Designing a nanobody against a nuclear transport factor 2 family protein

A tryptophan in a surface loop is the most distinctive residue of this site, a large aromatic ring among mostly polar and charged neighbours. It belongs to a nuclear transport factor 2 family protein from Pseudoalteromonas xiamenensis, the target for a 115-residue nanobody. Every structure and outcome here was computed, with no measurement behind it.

Target sequence: MDNRVAKFVENYNKLSKHELDRLNDMYHWNVRFQDPIHDIEGLDALRGYFSSLYQNLVHINFVVEHYFELEEFVFLYWTMNFRHQKLNGCKDILVSGHSHLVFEGEKVSYHRDYLDLGEMLYEHIPALGWVVKAIKKKASQ

Starting nanobody: QVQLVESGGALVQPGGSLRLSCAASGFIFSREGMRWYRQAPGKEREWVAGMFRDGSKTSYEDSVKGRFTISRDDARNTVYLQMNSLKPEDTAVYYCNVLHDGRYWGQGTQVTVSS

The predicted pose of the binder on its target:
């Protein structure tokens, strides 16, 4: 409760399409936000991204399984369970990933998510999902 | 490898002006926002100014607003800090910074404001 990591995770799990003002409490104005397909600069752009993301989101929840904090650097290891109107027939999707955060005081100035984009998106598209899974299976052996 | 080299620090009288430079290499400069920080003796490093990668927005710590100006020259891979109306409390080592996929610092340049 009294540490910035716990507060950040709590705020993240309380985000919704109607509660995006929480981003102002979580991120600096000049935040850099990255994931496998996005590279966003600034809180205004980040708010636009979250607004778009949450439009079709039925629910989302992150469980942080453990984290490591070294000075301003925080590394979160999480499992995300979400349901999206246009993916997987609107059934639950479970994705494991991790985040690299840099705090400046109580707010984040850098946030990068690492996750399997196929696991989140491509595997849940008919026909294409079969191809992606076959490629991953062959690459693993 | 990311490298940042600050220069232009000097001893200057109160009310004077100074321009700091930060030469950058090891990354695509035009794709990164740049920031200035400073660290006074015995204090934690603090943010001073920031600029978006396309130059569209700048922001400043309250005590330097109206006195300091951040700018960039993408052709020279350099970010600048123009410091006017300098005060003794501006005395510090000044650092430029980039968050590329980790946080990177230069060696810093000493600014001393003293009569």
């Amino acid at each position: 409760m009294d540490n910035r990591v716990a507060k950040f995770v709590e705020n993240y799990n309380k985000l919704s399409k109607h509660e995006l003002d929480r981003l102002n409490d979580m991120y600096h104005w000049n935040v850099r936000f990255q994931d496998p397909i996005h590279d966003i600069e600034g809180l205004d752009a980040l708010r636009g991204y979250f607004s778009s993301l949450y439009q079709n989101l039925v629910h989302i929840n992150f469980v942080v399984e453990h984290y490591f904090e070294l000075e301003e650097f925080v590394f979160l290891y999480w499992t995300m369970n979400f349901r999206h109107q246009k993916l997987n027939g609107c059934k639950d999707i479970l994705v494991s990933g991790h985040s690299h955060l840099v705090f400046e005081g109580e707010k984040v100035s850098y946030h990068r998510d690492y996750l399997d984009l196929g696991e989140m998106l491509y595997e849940h598209i008919p026909a294409l999902g079969w191809v992606v899974k076959a490629i991953k299976k062959k690459a693993s052996q | 490898q990311v490298q940042l080299v600050e220069s232009g620090g000097a001893l200057v009288q109160p009310g004077g002006s100074l321009r700091l430079s930060c030469a950058a290499s090891g990354f695509i400069f035009s794709r990164e926002g740049m920031r200035w920080y400073r660290q006074a003796p015995g204090k934690e490093r603090e943010w001073v100014a920031g600029m978006f990668r396309d130059g569209s927005k700048t922001s400043y710590e309250d005590s330097v607003k109206g006195r300091f100006t951040i700018s960039r020259d993408d052709a020279r891979n350099t970010v600048y800090l123009q410091m006017n109306s300098l005060k003794p409390e501006d005395t510090a080592v000044y650092y430029c910074n980039v968050l590329h996929d980790g946080r990177y610092w230069g060696q810093g340049t000493q600014v001393t404001v003293s009569s």

Numbering runs sequentially along each chain, without an antibody scheme. In the starting model, the binder gathered framework Trp47 and CDR2 residues Phe52 and Ser59 around that tryptophan, target Trp29. Binder Arg53 formed salt bridges with target Asp39 and Glu41, while binder Glu32 and Lys57 paired with target Arg32 and Asp44, respectively. CDR3 lay across target Phe73, Glu104, Ser109 and Tyr110. Each candidate was made from the best design so far, the parent sequence, and compared with it.

1. Arg103Met: predicted binding improved greatly over the parent sequence. In CDR3, the arginine had lain against target Phe73, formed a salt bridge with Glu104 and hydrogen-bonded to Ser109. Methionine gave up those polar links and settled against target Val102 and Glu104, while binder Gly33 gained a backbone hydrogen bond to target Glu41. I infer that this spot suits a flexible, nonpolar side chain, perhaps because the salt bridge never repaid the cost of stripping water from the arginine. The change was carried forward.

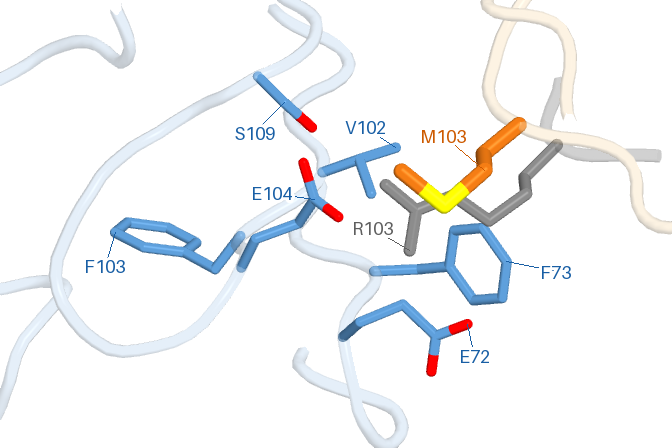
Arg103Met, with the old side chain in gray, the new one in orange, and target residues including Phe73, Val102, Glu104 and Ser109 in blue. Only one of the repeated predictions is pictured each time, with dashes for its possible hydrogen bonds; the text goes by what most predictions agree on, which may be fewer bonds.

2. Ser59Glu/His100Ile outperformed the parent sequence in the predictions. Glu59 in CDR2 leaned on target Trp29, as the serine had. In CDR3, the binder's histidine had lacked a steady partner, and isoleucine only grazed target Tyr110. The neighbours changed more: binder Asp101 gained a backbone hydrogen bond to the target's own His100, and binder Leu99 picked up target Val102 while losing its packing and backbone bond with target Arg32. The bond from binder Gly33 to target Glu41 also disappeared. CDR3 may have found a better seat, but neither change can be credited alone. Both were kept.

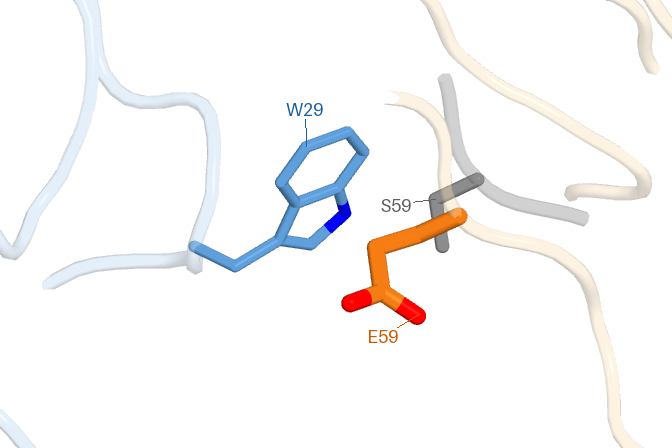
Ser59Glu beside target Trp29.

3. With Leu99Asp, the complex was predicted to form far less readily. The leucine in CDR3 had rested against target Val102, Ser109 and Tyr110, whereas the aspartate variant could not be placed reliably on the target. Most likely, a short carboxylate could neither cover the valine and the aromatic ring nor stay hydrated between the two proteins. The parent sequence stood.

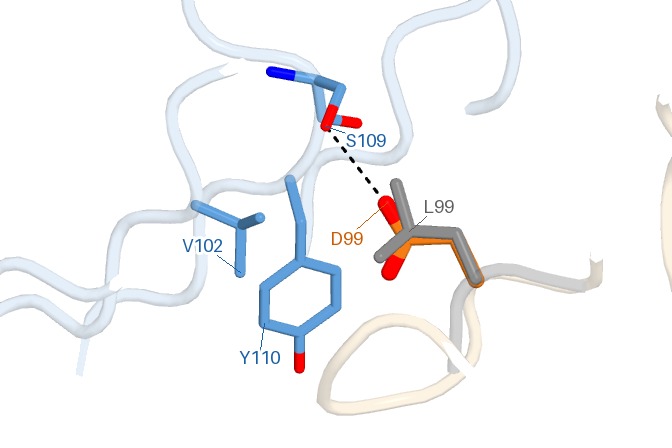
Leu99Asp with target Val102, Ser109 and Tyr110.

4. The Met103Lys variant was computed to associate much less readily than the parent sequence. Where methionine had lain against target Glu104, lysine turned toward target Glu72 and Phe73 and formed a salt bridge with Glu72. Binder Leu99 lost touch with target Val102, and binder Asp101 exchanged its backbone bond to target His100 for a hydrogen bond to target Tyr110. Both arginine and lysine had now fared far worse than methionine despite finding acidic partners, which suggests that positive charge is a poor fit here. Methionine stayed.

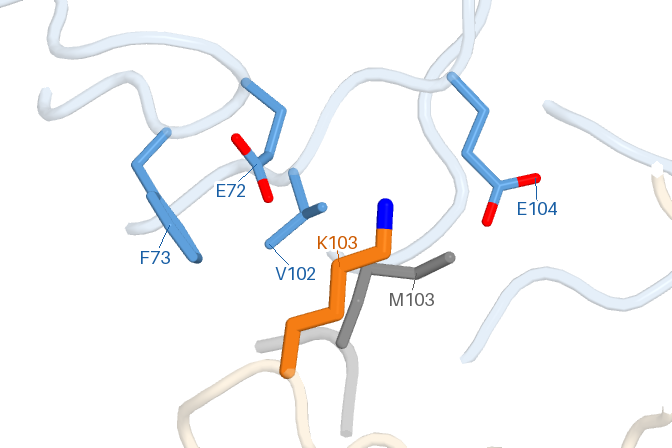
Met103Lys among target Glu72, Phe73, Val102 and Glu104.

5. For Arg35Ser/Arg53Tyr, the predicted verdict on binding was strongly unfavorable. In the parent sequence, Arg35 of CDR1 had formed a salt bridge with target Glu104, and Arg53 of CDR2 had held target Asp39 and Glu41 through both charge pairing and backbone hydrogen bonds. The variant gave no trustworthy arrangement from which to read new contacts. Removing positive partners from separate acidic patches plausibly explains the loss, though each change's share is unknown. Neither was kept.

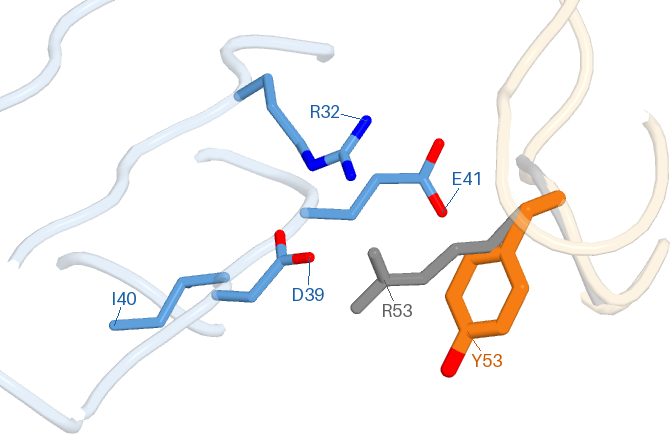
Arg53Tyr, laid onto the earlier design's pose, with target Arg32, Asp39, Ile40 and Glu41.

6. Phe52Leu/Asp101Glu was worth a look, because it improved modelled binding. Leucine in CDR2 touched the same target residues as phenylalanine had: Trp29, Asn30, Glu41 and Gly42. In CDR3, glutamate preserved the backbone bond to target His100, lay along Tyr110 and reached Arg112 for a salt bridge. Binder Gly33 regained its backbone bond to target Glu41, and binder Asp54 no longer held its like charge close to that residue. Glutamate's extra methylene is an appealing explanation, but the smaller side chain at 52 may also have helped. Both changes entered the parent sequence.

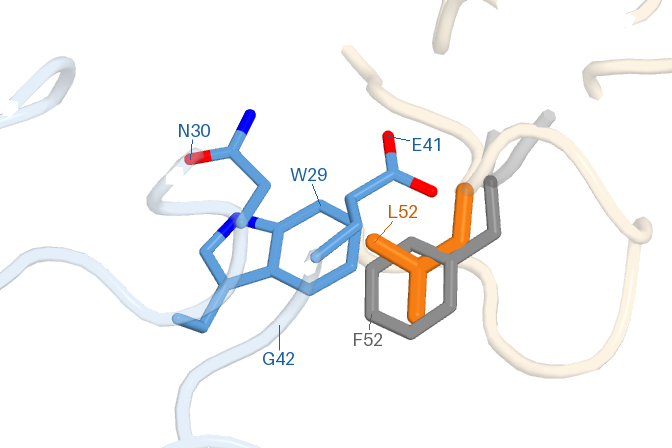
Phe52Leu with target Trp29, Asn30, Glu41 and Gly42.

7. Arg53His/Leu99Pro: computed binding deteriorated sharply. Histidine in CDR2 still hydrogen-bonded to target Glu41, but the salt bridges to Asp39 and Glu41 were gone. Proline in CDR3 left the leucine's patch of target Val102, Ser109 and Tyr110 and met target Arg32 instead, while binder Glu101 lost its hold on target His100 and Tyr110. New hydrogen bonds from binder Arg35 to the target backbone at Asn30 and Ser109 evidently did not compensate. Lost charge pairing, a disturbed CDR3 or both could account for the result, and the candidate was dropped.

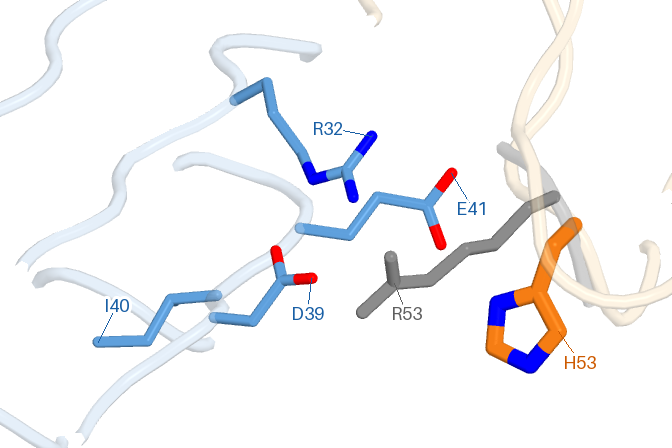
Arg53His near target Arg32, Asp39, Ile40 and Glu41.

8. Arg31Pro/Thr58Gly was predicted to underperform the parent sequence by a wide margin. Arg31 in CDR1 had only brushed target Arg32, and Thr58 in CDR2 had been just as marginal beside target Trp29, yet the variant had no dependable placement. Such light contacts do not explain the loss. I suspect the backbone, since proline restricts it and glycine loosens it, and either could unsettle neighbouring interface residues. Both changes were discarded.

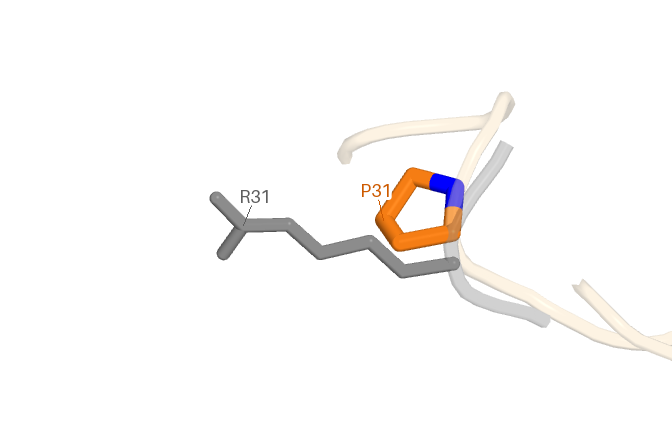
Arg31Pro, with no target residue near enough to be drawn.

9. With Arg35Gln/Met103Leu, the complex was expected to form less readily. Glutamine in CDR1 replaced the salt bridge to target Glu104 with a hydrogen bond to target Asn30. Leucine in CDR3 sat against target Val102, whereas methionine had been against Glu104. Both positions thus let go of the same glutamate, which may be why the candidate fell behind, though leucine's own effect was not isolated. The parent sequence was retained.

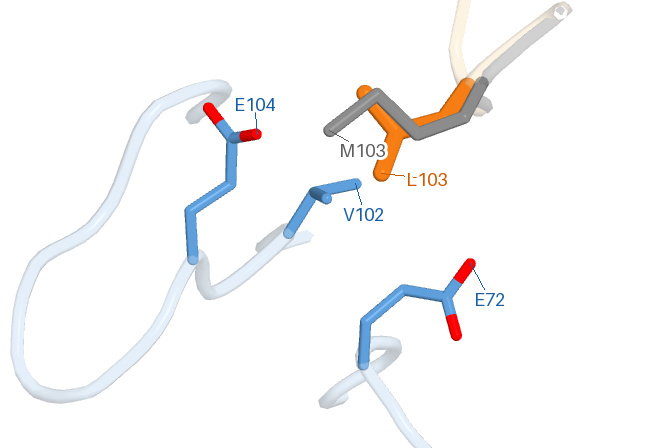
Met103Leu with target Glu72, Val102 and Glu104.

10. The Gly50Val variant was modelled as associating far less readily than the parent sequence. This CDR2 glycine had made only glancing contact with target Trp29, and with valine no convincing complex emerged. Glycine's contribution was probably the space it left, as a branched side chain could crowd the tryptophan where binder Trp47, Leu52 and Glu59 met it. Glycine remained.

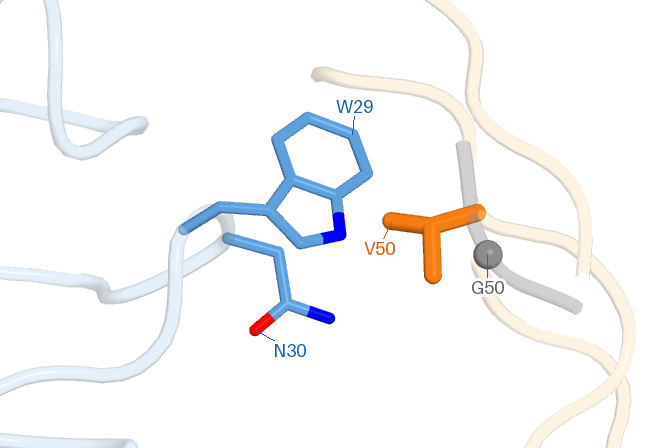
Gly50Val beside target Trp29 and Asn30.

11. For Glu32Gln/Arg53Lys, the computed verdict was unfavorable. Glutamine in CDR1 reduced the salt bridge with target Arg32 to a hydrogen bond. Lysine in CDR2 kept the packing and backbone bond with target Glu41, but made no salt bridge and no longer engaged Asp39. Arginine's broad guanidinium can span several acceptors in a way that lysine's amine cannot, so charge alone may be insufficient at 53, although the change at 32 could equally have contributed. Neither was carried forward.

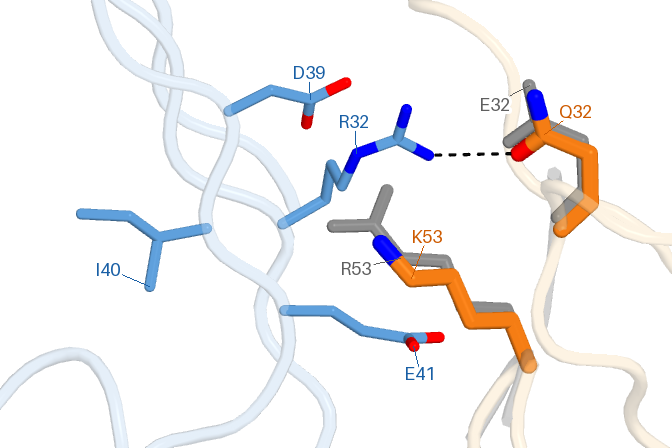
Glu32Gln/Arg53Lys with target Arg32, Asp39, Ile40 and Glu41.

12. Arg35Tyr deserved attention, because it severely impaired predicted binding. The CDR1 salt bridge to target Glu104 vanished, the tyrosine lay against target Trp29 and Asn30 instead, and binder Leu52 lost contact with target Gly42. This lone change suggests that aromatic packing was no substitute for the charge pair, consistent with the earlier candidates carrying serine or glutamine here. Arginine was kept.

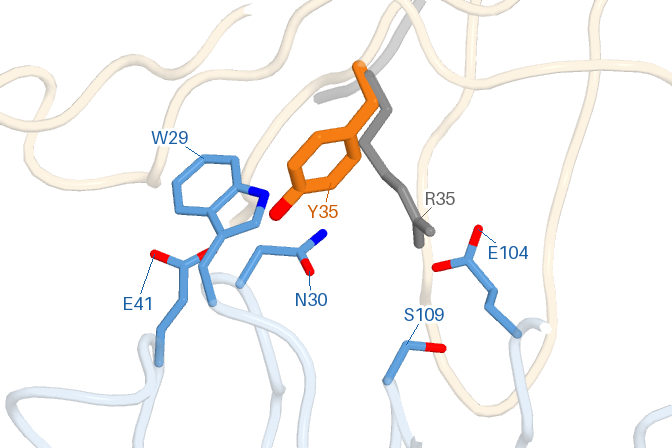
Arg35Tyr among target Trp29, Asn30, Glu41, Glu104 and Ser109.

13. Asp54Tyr/Gly102Asp: modelled binding deteriorated relative to the parent sequence. Asp54 in CDR2 had scarcely reached target Glu41, and tyrosine found no lasting partner. In CDR3, the glycine had just skimmed target Phe73; aspartate made fuller contact with that ring but brought its carboxylate close to target Glu72. Repulsion between the acids is a reasonable reading, though the tyrosine cannot be cleared. The parent sequence was unchanged.

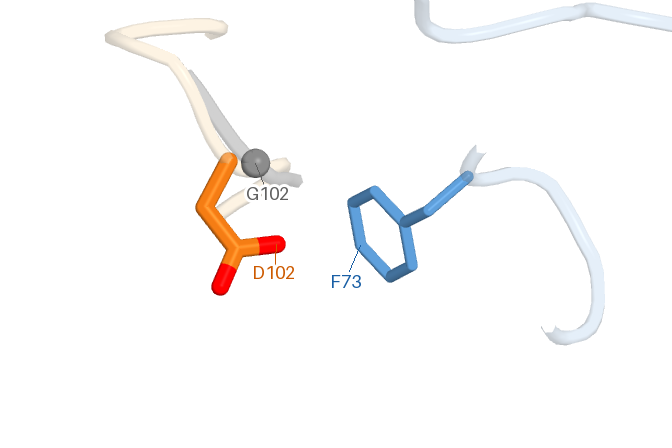
Gly102Asp next to target Phe73.

14. Arg31Lys/Lys57Leu roughly matched the parent sequence in predicted binding. Lysine at 31 in CDR1 stayed at the fringe of target Arg32, like the arginine before it. Leucine at 57 in CDR2 maintained contact with target Trp29 but gave up the salt bridge to target Asp44. That bridge therefore seemed dispensable, perhaps because water competed for it, unless the two changes offset each other. With no clear gain, the parent sequence stayed.

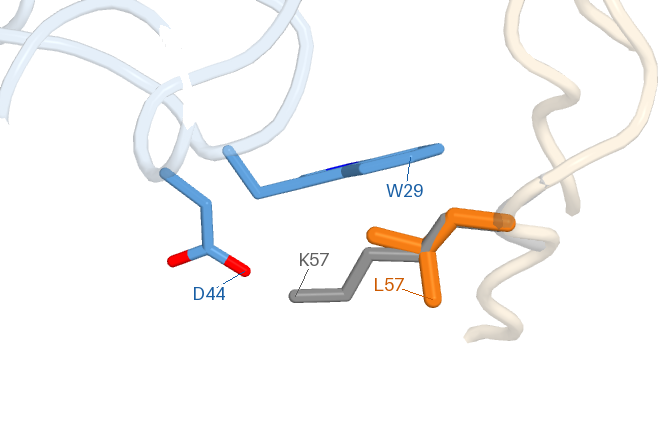
Lys57Leu with target Trp29 and Asp44.

15. With Glu59Tyr/Met103Asn, the complex was predicted to form much less readily. Tyrosine in CDR2 still met target Trp29, but binder Leu52 and Lys57 both lost that ring, and Leu52 also lost target Gly42. Asparagine in CDR3 surrendered methionine's contact with target Glu104 and hardly reached Val102, although binder Glu101 gained packing against target His100. The bulky tyrosine may have displaced its neighbours, and the short, polar asparagine may have filled methionine's place poorly. Neither change was adopted.

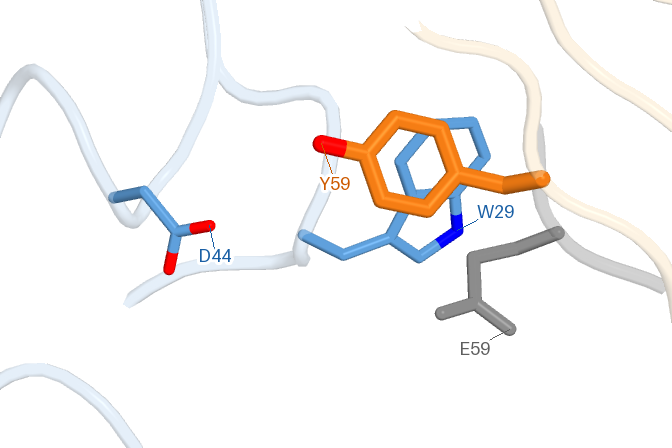
Glu59Tyr near target Trp29 and Asp44.

The best design overall was candidate 6, carrying Phe52Leu/Ser59Glu/His100Ile/Asp101Glu/Arg103Met. It was predicted to bind far better than the starting nanobody, and its interface was modelled with confidence.

Final nanobody: QVQLVESGGALVQPGGSLRLSCAASGFIFSREGMRWYRQAPGKEREWVAGMLRDGSKTEYEDSVKGRFTISRDDARNTVYLQMNSLKPEDTAVYYCNVLIEGMYWGQGTQVTVSS

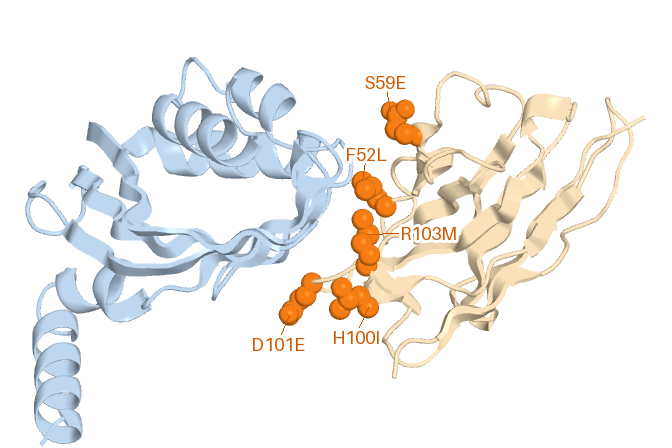
The whole final complex, with the target in pale blue, the binder in pale orange and the side chains that differ from the start as orange spheres.

The predictions favored a binder that enclosed target Trp29 without crowding it. Binder Trp47, Leu52, Lys57 and Glu59 lined the ring, with Gly50 apparently leaving room for it. Nearby, they favored complementary charges: binder Arg53 for target Asp39 and Glu41, binder Glu32 for target Arg32, and binder Arg35 for target Glu104, which also took a hydrogen bond from framework Tyr37. Of those charged positions, only 35 was tested alone. In CDR3, they favored nonpolar leucine at 99 against target Val102 and Tyr110, and flexible, uncharged methionine at 103, both supported by single changes. Glutamate at 101, long enough to reach target Arg112, arrived as part of a favorable pair.

The clearest things to avoid in the binder were positive charge at 103, aspartate at 99, a branched side chain at 50 and the loss of arginine at 35. Paired changes also cautioned, less specifically, against replacing Arg53 and against proline at 31 or 99, glycine at 58, tyrosine at 59 or an acid at 102. A salt bridge alone was an unreliable guide on this surface, since the largest predicted gain came from trading one for a nonpolar contact.